Antibody Fv design against a Stentor coeruleus UBC core domain-containing protein

Target, the UBC core domain-containing protein: MRSRACRRLEKELVQIKRDHSSFEVIPSEDEELKWRVIFSAPEDCIYTGEKYALNFTFDDTYPVESPEVVFVGKPPVHEHVYSNGFICLSSLHSGWRPSFTVASTVLSIISMLASAKNKKKPKDDKEVVRTTKGQRSKDQSWEFHDETC

Starting Fv, with heavy (HC) and light (LC) chains each numbered sequentially: VH: DVQLQESGPSLVKPSQTLSLTCSVTGDPRLVKQLSWIRKFPGNRLEYMGYVDFINNKYYNPSLKSRISITRDTSKNQYYLDLNSVTTEDTATYYCANKNFNYWGQGTLVTVSA VL: DIVLTQSPATLSVTPGNSVSLSCRASQSIDLGLHWYQQKSHESPRLLIKAADILESGIPSRFSGSGSGTDFTLSINSVETEDFGMYFCQQRYGAVLTFGGGTKLEIK

All structures and binding effects here are computational predictions, with no experimental measurement behind them.

Step 1. The variant with HC Y50N, HC I54W and LC D30W is predicted to lose much of its affinity. In the parent sequence, HC Ile54 packs against target Tyr82, Phe86 and Val128, while HC Tyr50 grazes target His93 and Ser94, and LC Asp30 grazes target Pro98. The variant has no reliable pose, so its contacts are unknown. Tryptophan may be too large for the hydrophobic patch that isoleucine occupies, though the other mutations could also be responsible.

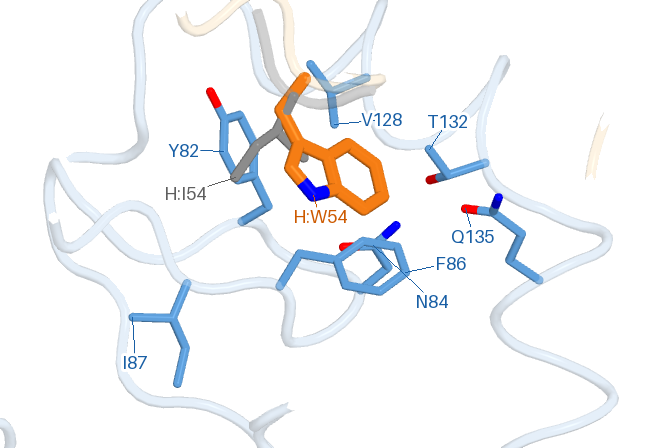
HC I54W laid onto the parent's pose near target Tyr82, Phe86 and Val128, with the old side chain gray, the new one orange and target residues blue. Here and below, any dashes link polar atoms that lie close in one sampled model; the text goes by what most predictions agree on, which may be fewer bonds.

Step 2. Against the parent sequence, HC D27F with LC Y92R is predicted to bind far worse. HC Asp27 has no lasting target contact, but LC Tyr92 packs against target Pro98 and forms a backbone hydrogen bond with target Arg97. The mutant cannot be placed with confidence. Aromatic rings pack well on proline, so a plausible cause is trading that ring for a positive charge beside the target's own arginine.

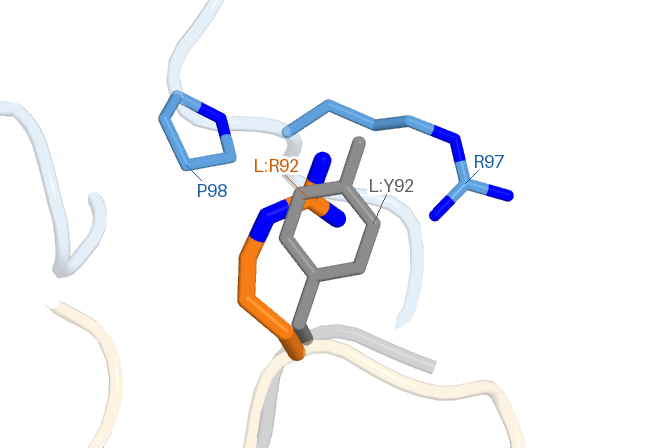
LC Y92R with target Arg97 and Pro98.

Step 3. The binder with LC D52E and LC I53N is expected to bind much less avidly than the parent sequence. Beforehand, LC Asp52 forms a salt bridge with target Arg4 and LC Ile53 rests against target Asp60; afterwards, no dependable binding mode emerges. Glutamate keeps the charge but lengthens the side chain, and asparagine replaces a nonpolar packing surface with an amide. Either could disturb the fit of this CDR-L2 segment.

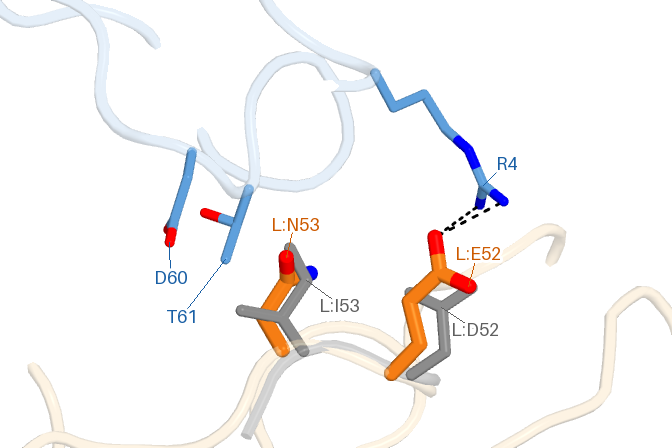
LC D52E and LC I53N with target Arg4, Asp60 and Thr61.

Step 4. Together, HC K32R, HC F53P and HC N55G are a large predicted loss for binding. In the parent, HC Lys32 pairs with target Glu68, HC Phe53 packs against target Phe86 and Thr132, and HC Asn55 just reaches target Asp124. The variant's position on the target is uncertain. Proline removes an aromatic ring and restricts the backbone, while glycine loosens it nearby, so CDR-H2 may change shape. The effect of the bulkier arginine cannot be separated from this.

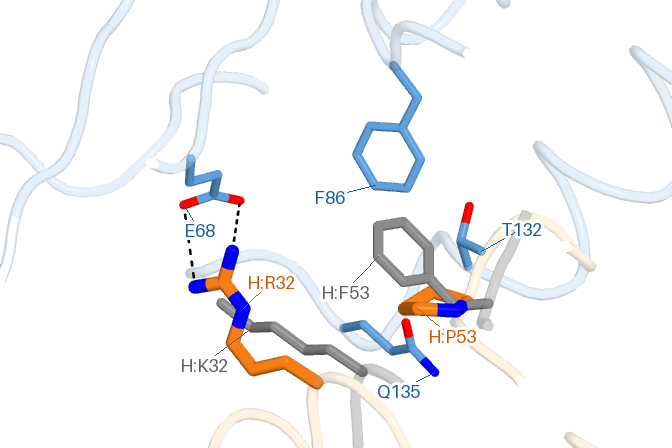
HC F53P and HC K32R with target Glu68, Phe86, Thr132 and Gln135.

Step 5. Binding under HC R29Y, HC N56I and LC L31I is predicted to be severely impaired. The parent has HC Arg29 against target Gln135, HC Asn56 lightly touching target Cys88 and His93, and LC Leu31 against target Arg4 and Val64. No trustworthy pose is found for the mutant. Both new isoleucines branch close to the backbone, which could strain their loops, but the contacts do not single out a cause.

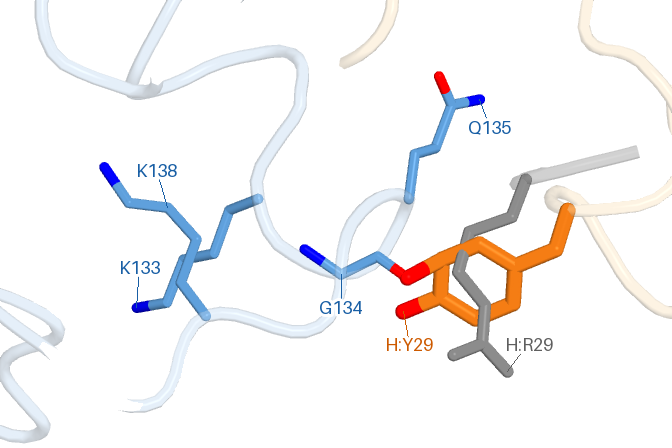
HC R29Y with target Lys133, Gly134, Gln135 and Lys138.

Step 6. The HC D52N and HC F53H variant gains predicted affinity and becomes the parent sequence. HC His53 packs against target Phe86 and Thr132 as the phenylalanine did, and HC Asn52, like the aspartate, only brushes target His93. HC Lys32 also gains packing against target Gln135. Histidine keeps a flat ring while adding polarity, which may suit a site that is part aromatic and part hydroxyl. Removing an unpaired charge at HC position 52 may help too, so neither mutation can take the credit alone.

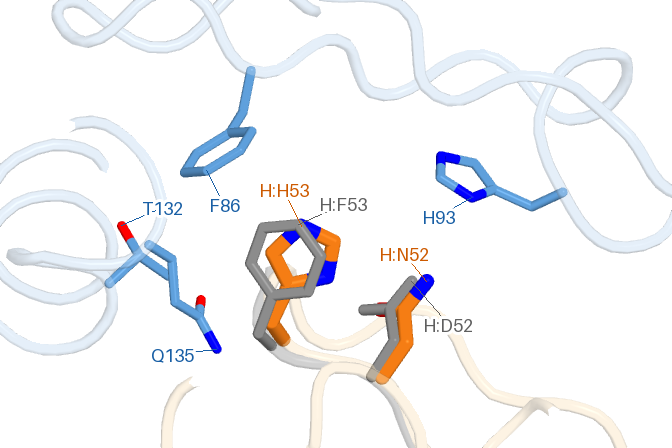
HC F53H and HC D52N with target Phe86, His93, Thr132 and Gln135.

Step 7. Compared with the parent sequence, HC D27E with HC Y50H is predicted to be about equivalent, and the pair is not kept. HC position 27 makes no persistent contact with either acid. HC Tyr50 packs against target Ser94 in this parent, whereas the smaller histidine scarcely reaches it. That packing appears to contribute little.

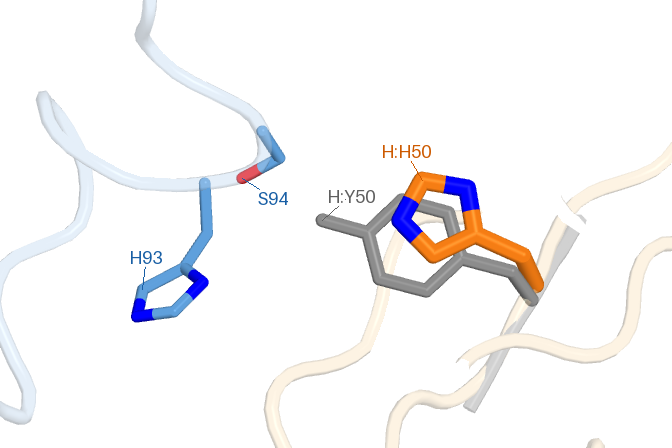
HC Y50H with target His93 and Ser94.

Step 8. The binder with LC G32A and LC D52S should, by prediction, bind more avidly than the parent sequence, which it replaces. LC Ala32 skims target Val64, as the glycine did. LC Ser52 gives up the salt bridge to target Arg4 and retains only a slight contact. Elsewhere, HC Tyr58 gains packing on target Ser94, and LC Ile53 loses its packing on target Asp60. The salt bridge is evidently dispensable in this combination. Alanine may steady CDR-L1, and losing an acid near target Asp60 may ease repulsion, but the contacts do not clearly explain the gain.

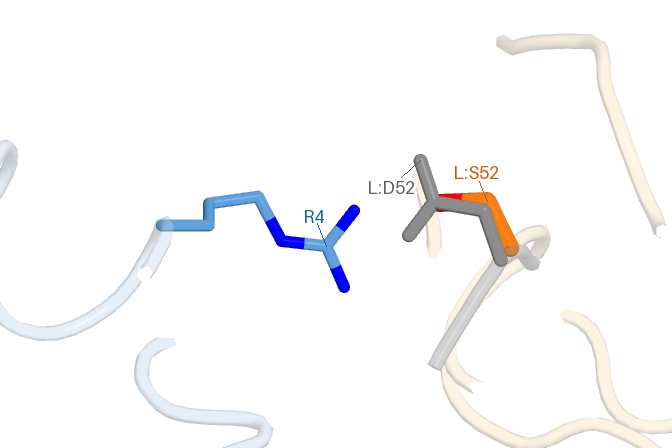
LC D52S with target Arg4.

Step 9. HC R29H with LC S52A is binding-neutral in the prediction, and the parent sequence stays. HC Arg29 packs against target Gly134 and Gln135 and forms a backbone hydrogen bond with the latter; histidine keeps only the Gly134 packing. LC Ala52 touches target Arg4 as lightly as serine does. Neither the long arginine nor the serine hydroxyl seems essential.

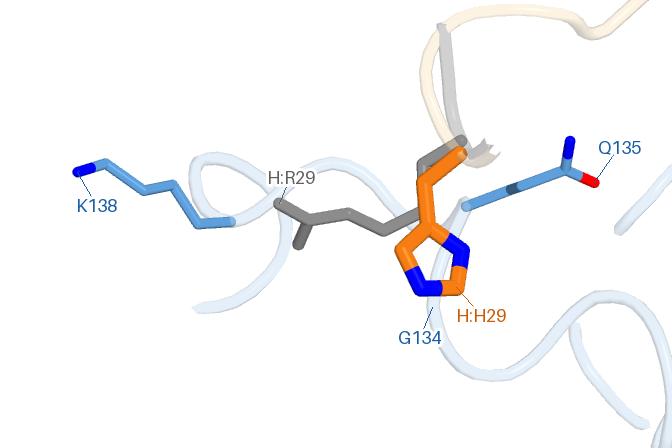
HC R29H with target Gly134, Gln135 and Lys138.

Step 10. Binding under HC Y58K and LC I53W is computed to be heavily impaired. In the parent, HC Tyr58 lies against target Ser94 and LC Ile53 against target Thr61, but the variant finds no convincing pose. Tryptophan could crowd the threonine, and lysine brings a charge to a neutral contact. This is another failed replacement of LC Ile53, after step 3, which hints that a medium-sized aliphatic residue suits the site, although both came with other mutations.

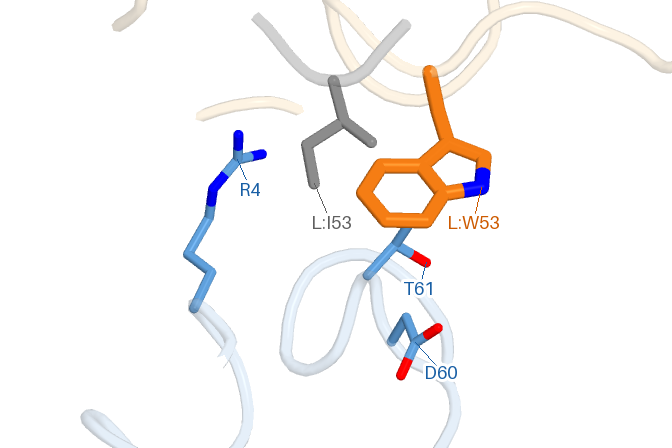
LC I53W with target Arg4, Asp60 and Thr61.

Step 11. The HC N55I and LC L31Y variant suffers a large drop in predicted affinity. HC Asn55 hydrogen-bonds to target Asp124 in this parent, a bond that the isoleucine side chain cannot make, and the contact disappears. LC Tyr31 still packs against target Arg4, as leucine did, but the pose shifts. HC Lys32 loses its hydrogen bond and packing with target Gln135, and HC His53 comes off target Phe86. The lost polar link or the larger ring could each move the binder, with costs well beyond the mutated sites.

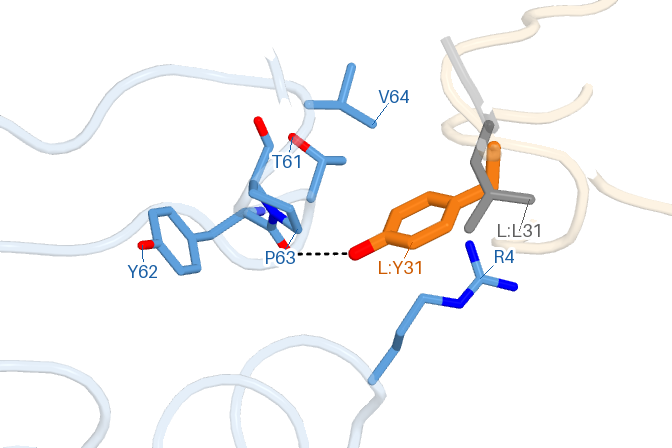
LC L31Y with target Arg4, Thr61, Tyr62, Pro63 and Val64.

Step 12. Relative to the parent sequence, the combination of HC K32Y, HC I54Y and LC R91K is predicted to be far worse. HC Lys32 had a salt bridge to target Glu68 and a hydrogen bond to the backbone of target Gln135. HC Ile54 had a backbone hydrogen bond with target Tyr82 and packed against it and target Phe86, Cys88 and Val128. LC Arg91 had a salt bridge to target Glu65. The mutant's pose is unresolved. Tyrosine cannot replace the lysine's charge and, like tryptophan in step 1, may overfill the isoleucine site. Lysine at LC position 91 keeps the charge with less reach.

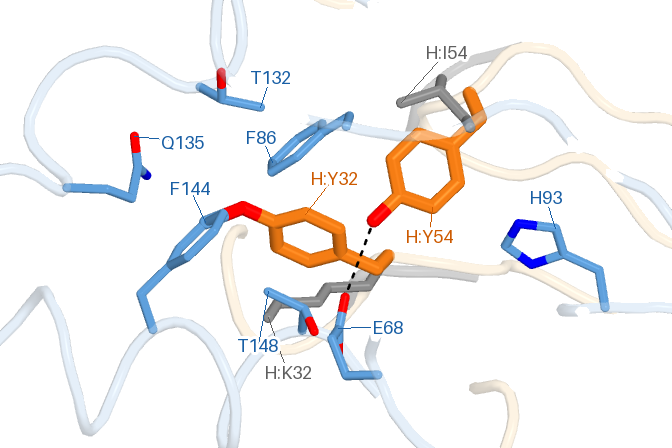
HC I54Y and HC K32Y with target Glu68, Phe86, His93, Thr132 and Gln135.

Step 13. The binder with HC Y58N, HC N101S and LC A94S is expected to bind more avidly than the parent sequence and is carried forward. HC Asn58 only grazes target Ser94, where tyrosine packed against it. LC Ser94 touches that same target serine as lightly as alanine did, and HC position 101 still has no stable contact. The new interaction is elsewhere, a hydrogen bond from framework HC Arg71 to target Thr131. Small polar residues near target Ser94 may let the binder settle slightly differently, but the direct contacts do not account for the improvement.

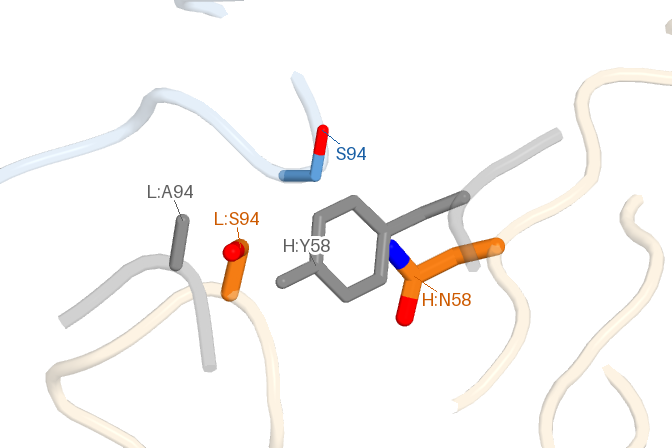
HC Y58N and LC A94S with target Ser94.

Step 14. The set HC R29I, HC N99H and HC F100M is predicted to be binding-neutral and is not adopted. HC Ile29 exchanges the arginine's packing on target Gly134 for a backbone hydrogen bond with target Gln135. In CDR-H3, HC His99 packs against target Glu65, where asparagine had no regular contact, and HC position 100 remains uninvolved. An added contact need not raise predicted affinity.

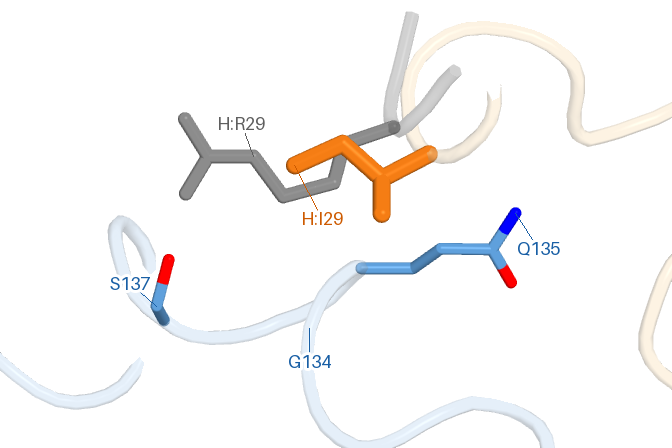
HC R29I with target Gly134, Gln135 and Ser137.

Step 15. Binding under HC R29I and HC V31I is preserved in the model, so the parent sequence is retained. HC Ile29 keeps the packing on target Gly134 and adds packing and a backbone hydrogen bond with target Gln135. HC Ile31 maintains the valine's backbone hydrogen bond to target Gln135. However, HC Arg71 loses its bond to target Thr131, which may offset the additions. With steps 9 and 14, this suggests that HC position 29 accepts varied side chains.

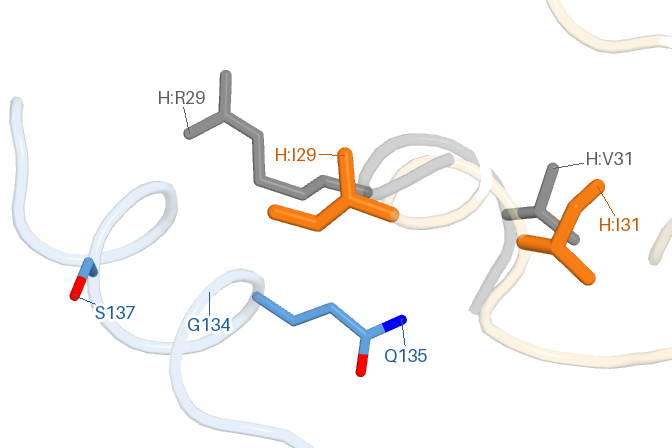
HC R29I and HC V31I with target Gly134, Gln135 and Ser137.

Step 16. The HC N52G and HC N56S variant is predicted to lose affinity sharply. Both asparagines only brush target His93, with HC Asn56 also near target Cys88, yet the mutant has no reliable pose. Such slight contacts do not explain the loss. These residues may instead support the CDR-H2 turn that presents HC His53 and HC Ile54.

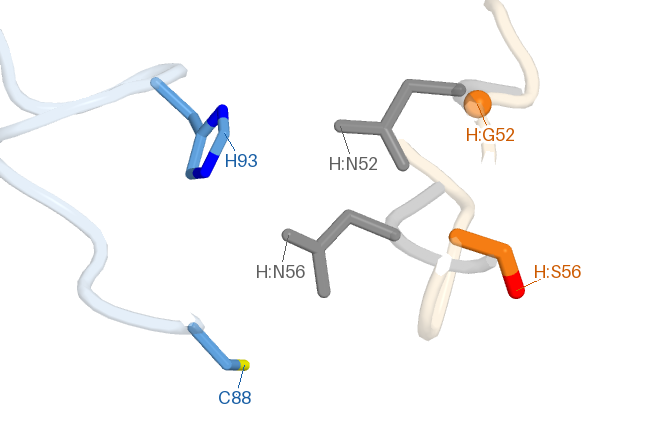
HC N52G and HC N56S laid onto the parent's pose, with target Cys88 and His93.

The best design overall comes from step 13 and carries HC D52N, F53H, Y58N and N101S with LC G32A, D52S and A94S. It has a confidently modelled interface and is predicted to bind far better than the starting Fv.

Final sequence: VH: DVQLQESGPSLVKPSQTLSLTCSVTGDPRLVKQLSWIRKFPGNRLEYMGYVNHINNKNYNPSLKSRISITRDTSKNQYYLDLNSVTTEDTATYYCANKNFSYWGQGTLVTVSA VL: DIVLTQSPATLSVTPGNSVSLSCRASQSIDLALHWYQQKSHESPRLLIKAASILESGIPSRFSGSGSGTDFTLSINSVETEDFGMYFCQQRYGSVLTFGGGTKLEIK

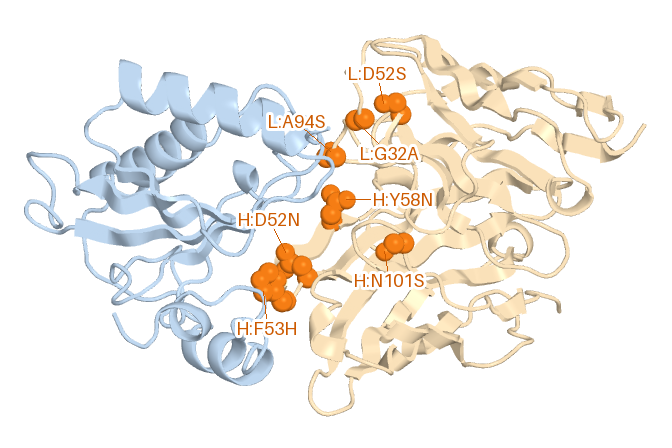
The final complex, with the target pale blue, the binder pale orange and side chains that differ from the start as orange spheres.

For this target, the predictions favor a compact aliphatic residue at HC position 54, against target Tyr82, Phe86, Cys88 and Val128, and a flat ring such as HC His53 against target Phe86 and Thr132. Basic residues meet the target's acids: HC Lys32 with Glu68, LC Lys49 with Asp60 and LC Arg91 with Glu65. HC Val31 and HC Lys32 hold target Gln135, HC Arg71 bonds to target Thr131, and the ring of LC Tyr92 covers target Arg97 and Pro98.

Around target Arg4, Thr61 and Val64, the favored residues are small or aliphatic: LC Leu31, Ala50, Ser52 and Ile53. LC Ser52 hydrogen-bonds to target Arg4 in the final model, though alanine appears tolerated and no acid is needed. Small polar residues suit the area near target Ser94, and HC position 29 is permissive.

The predictions disfavor large aromatics at HC position 54 and LC positions 31 and 53, proline or glycine substitutions in CDR-H2, and replacing HC Lys32, HC Asn55, HC Asn56 or LC Tyr92. Because every step combines mutations, these preferences are inferences about individual positions.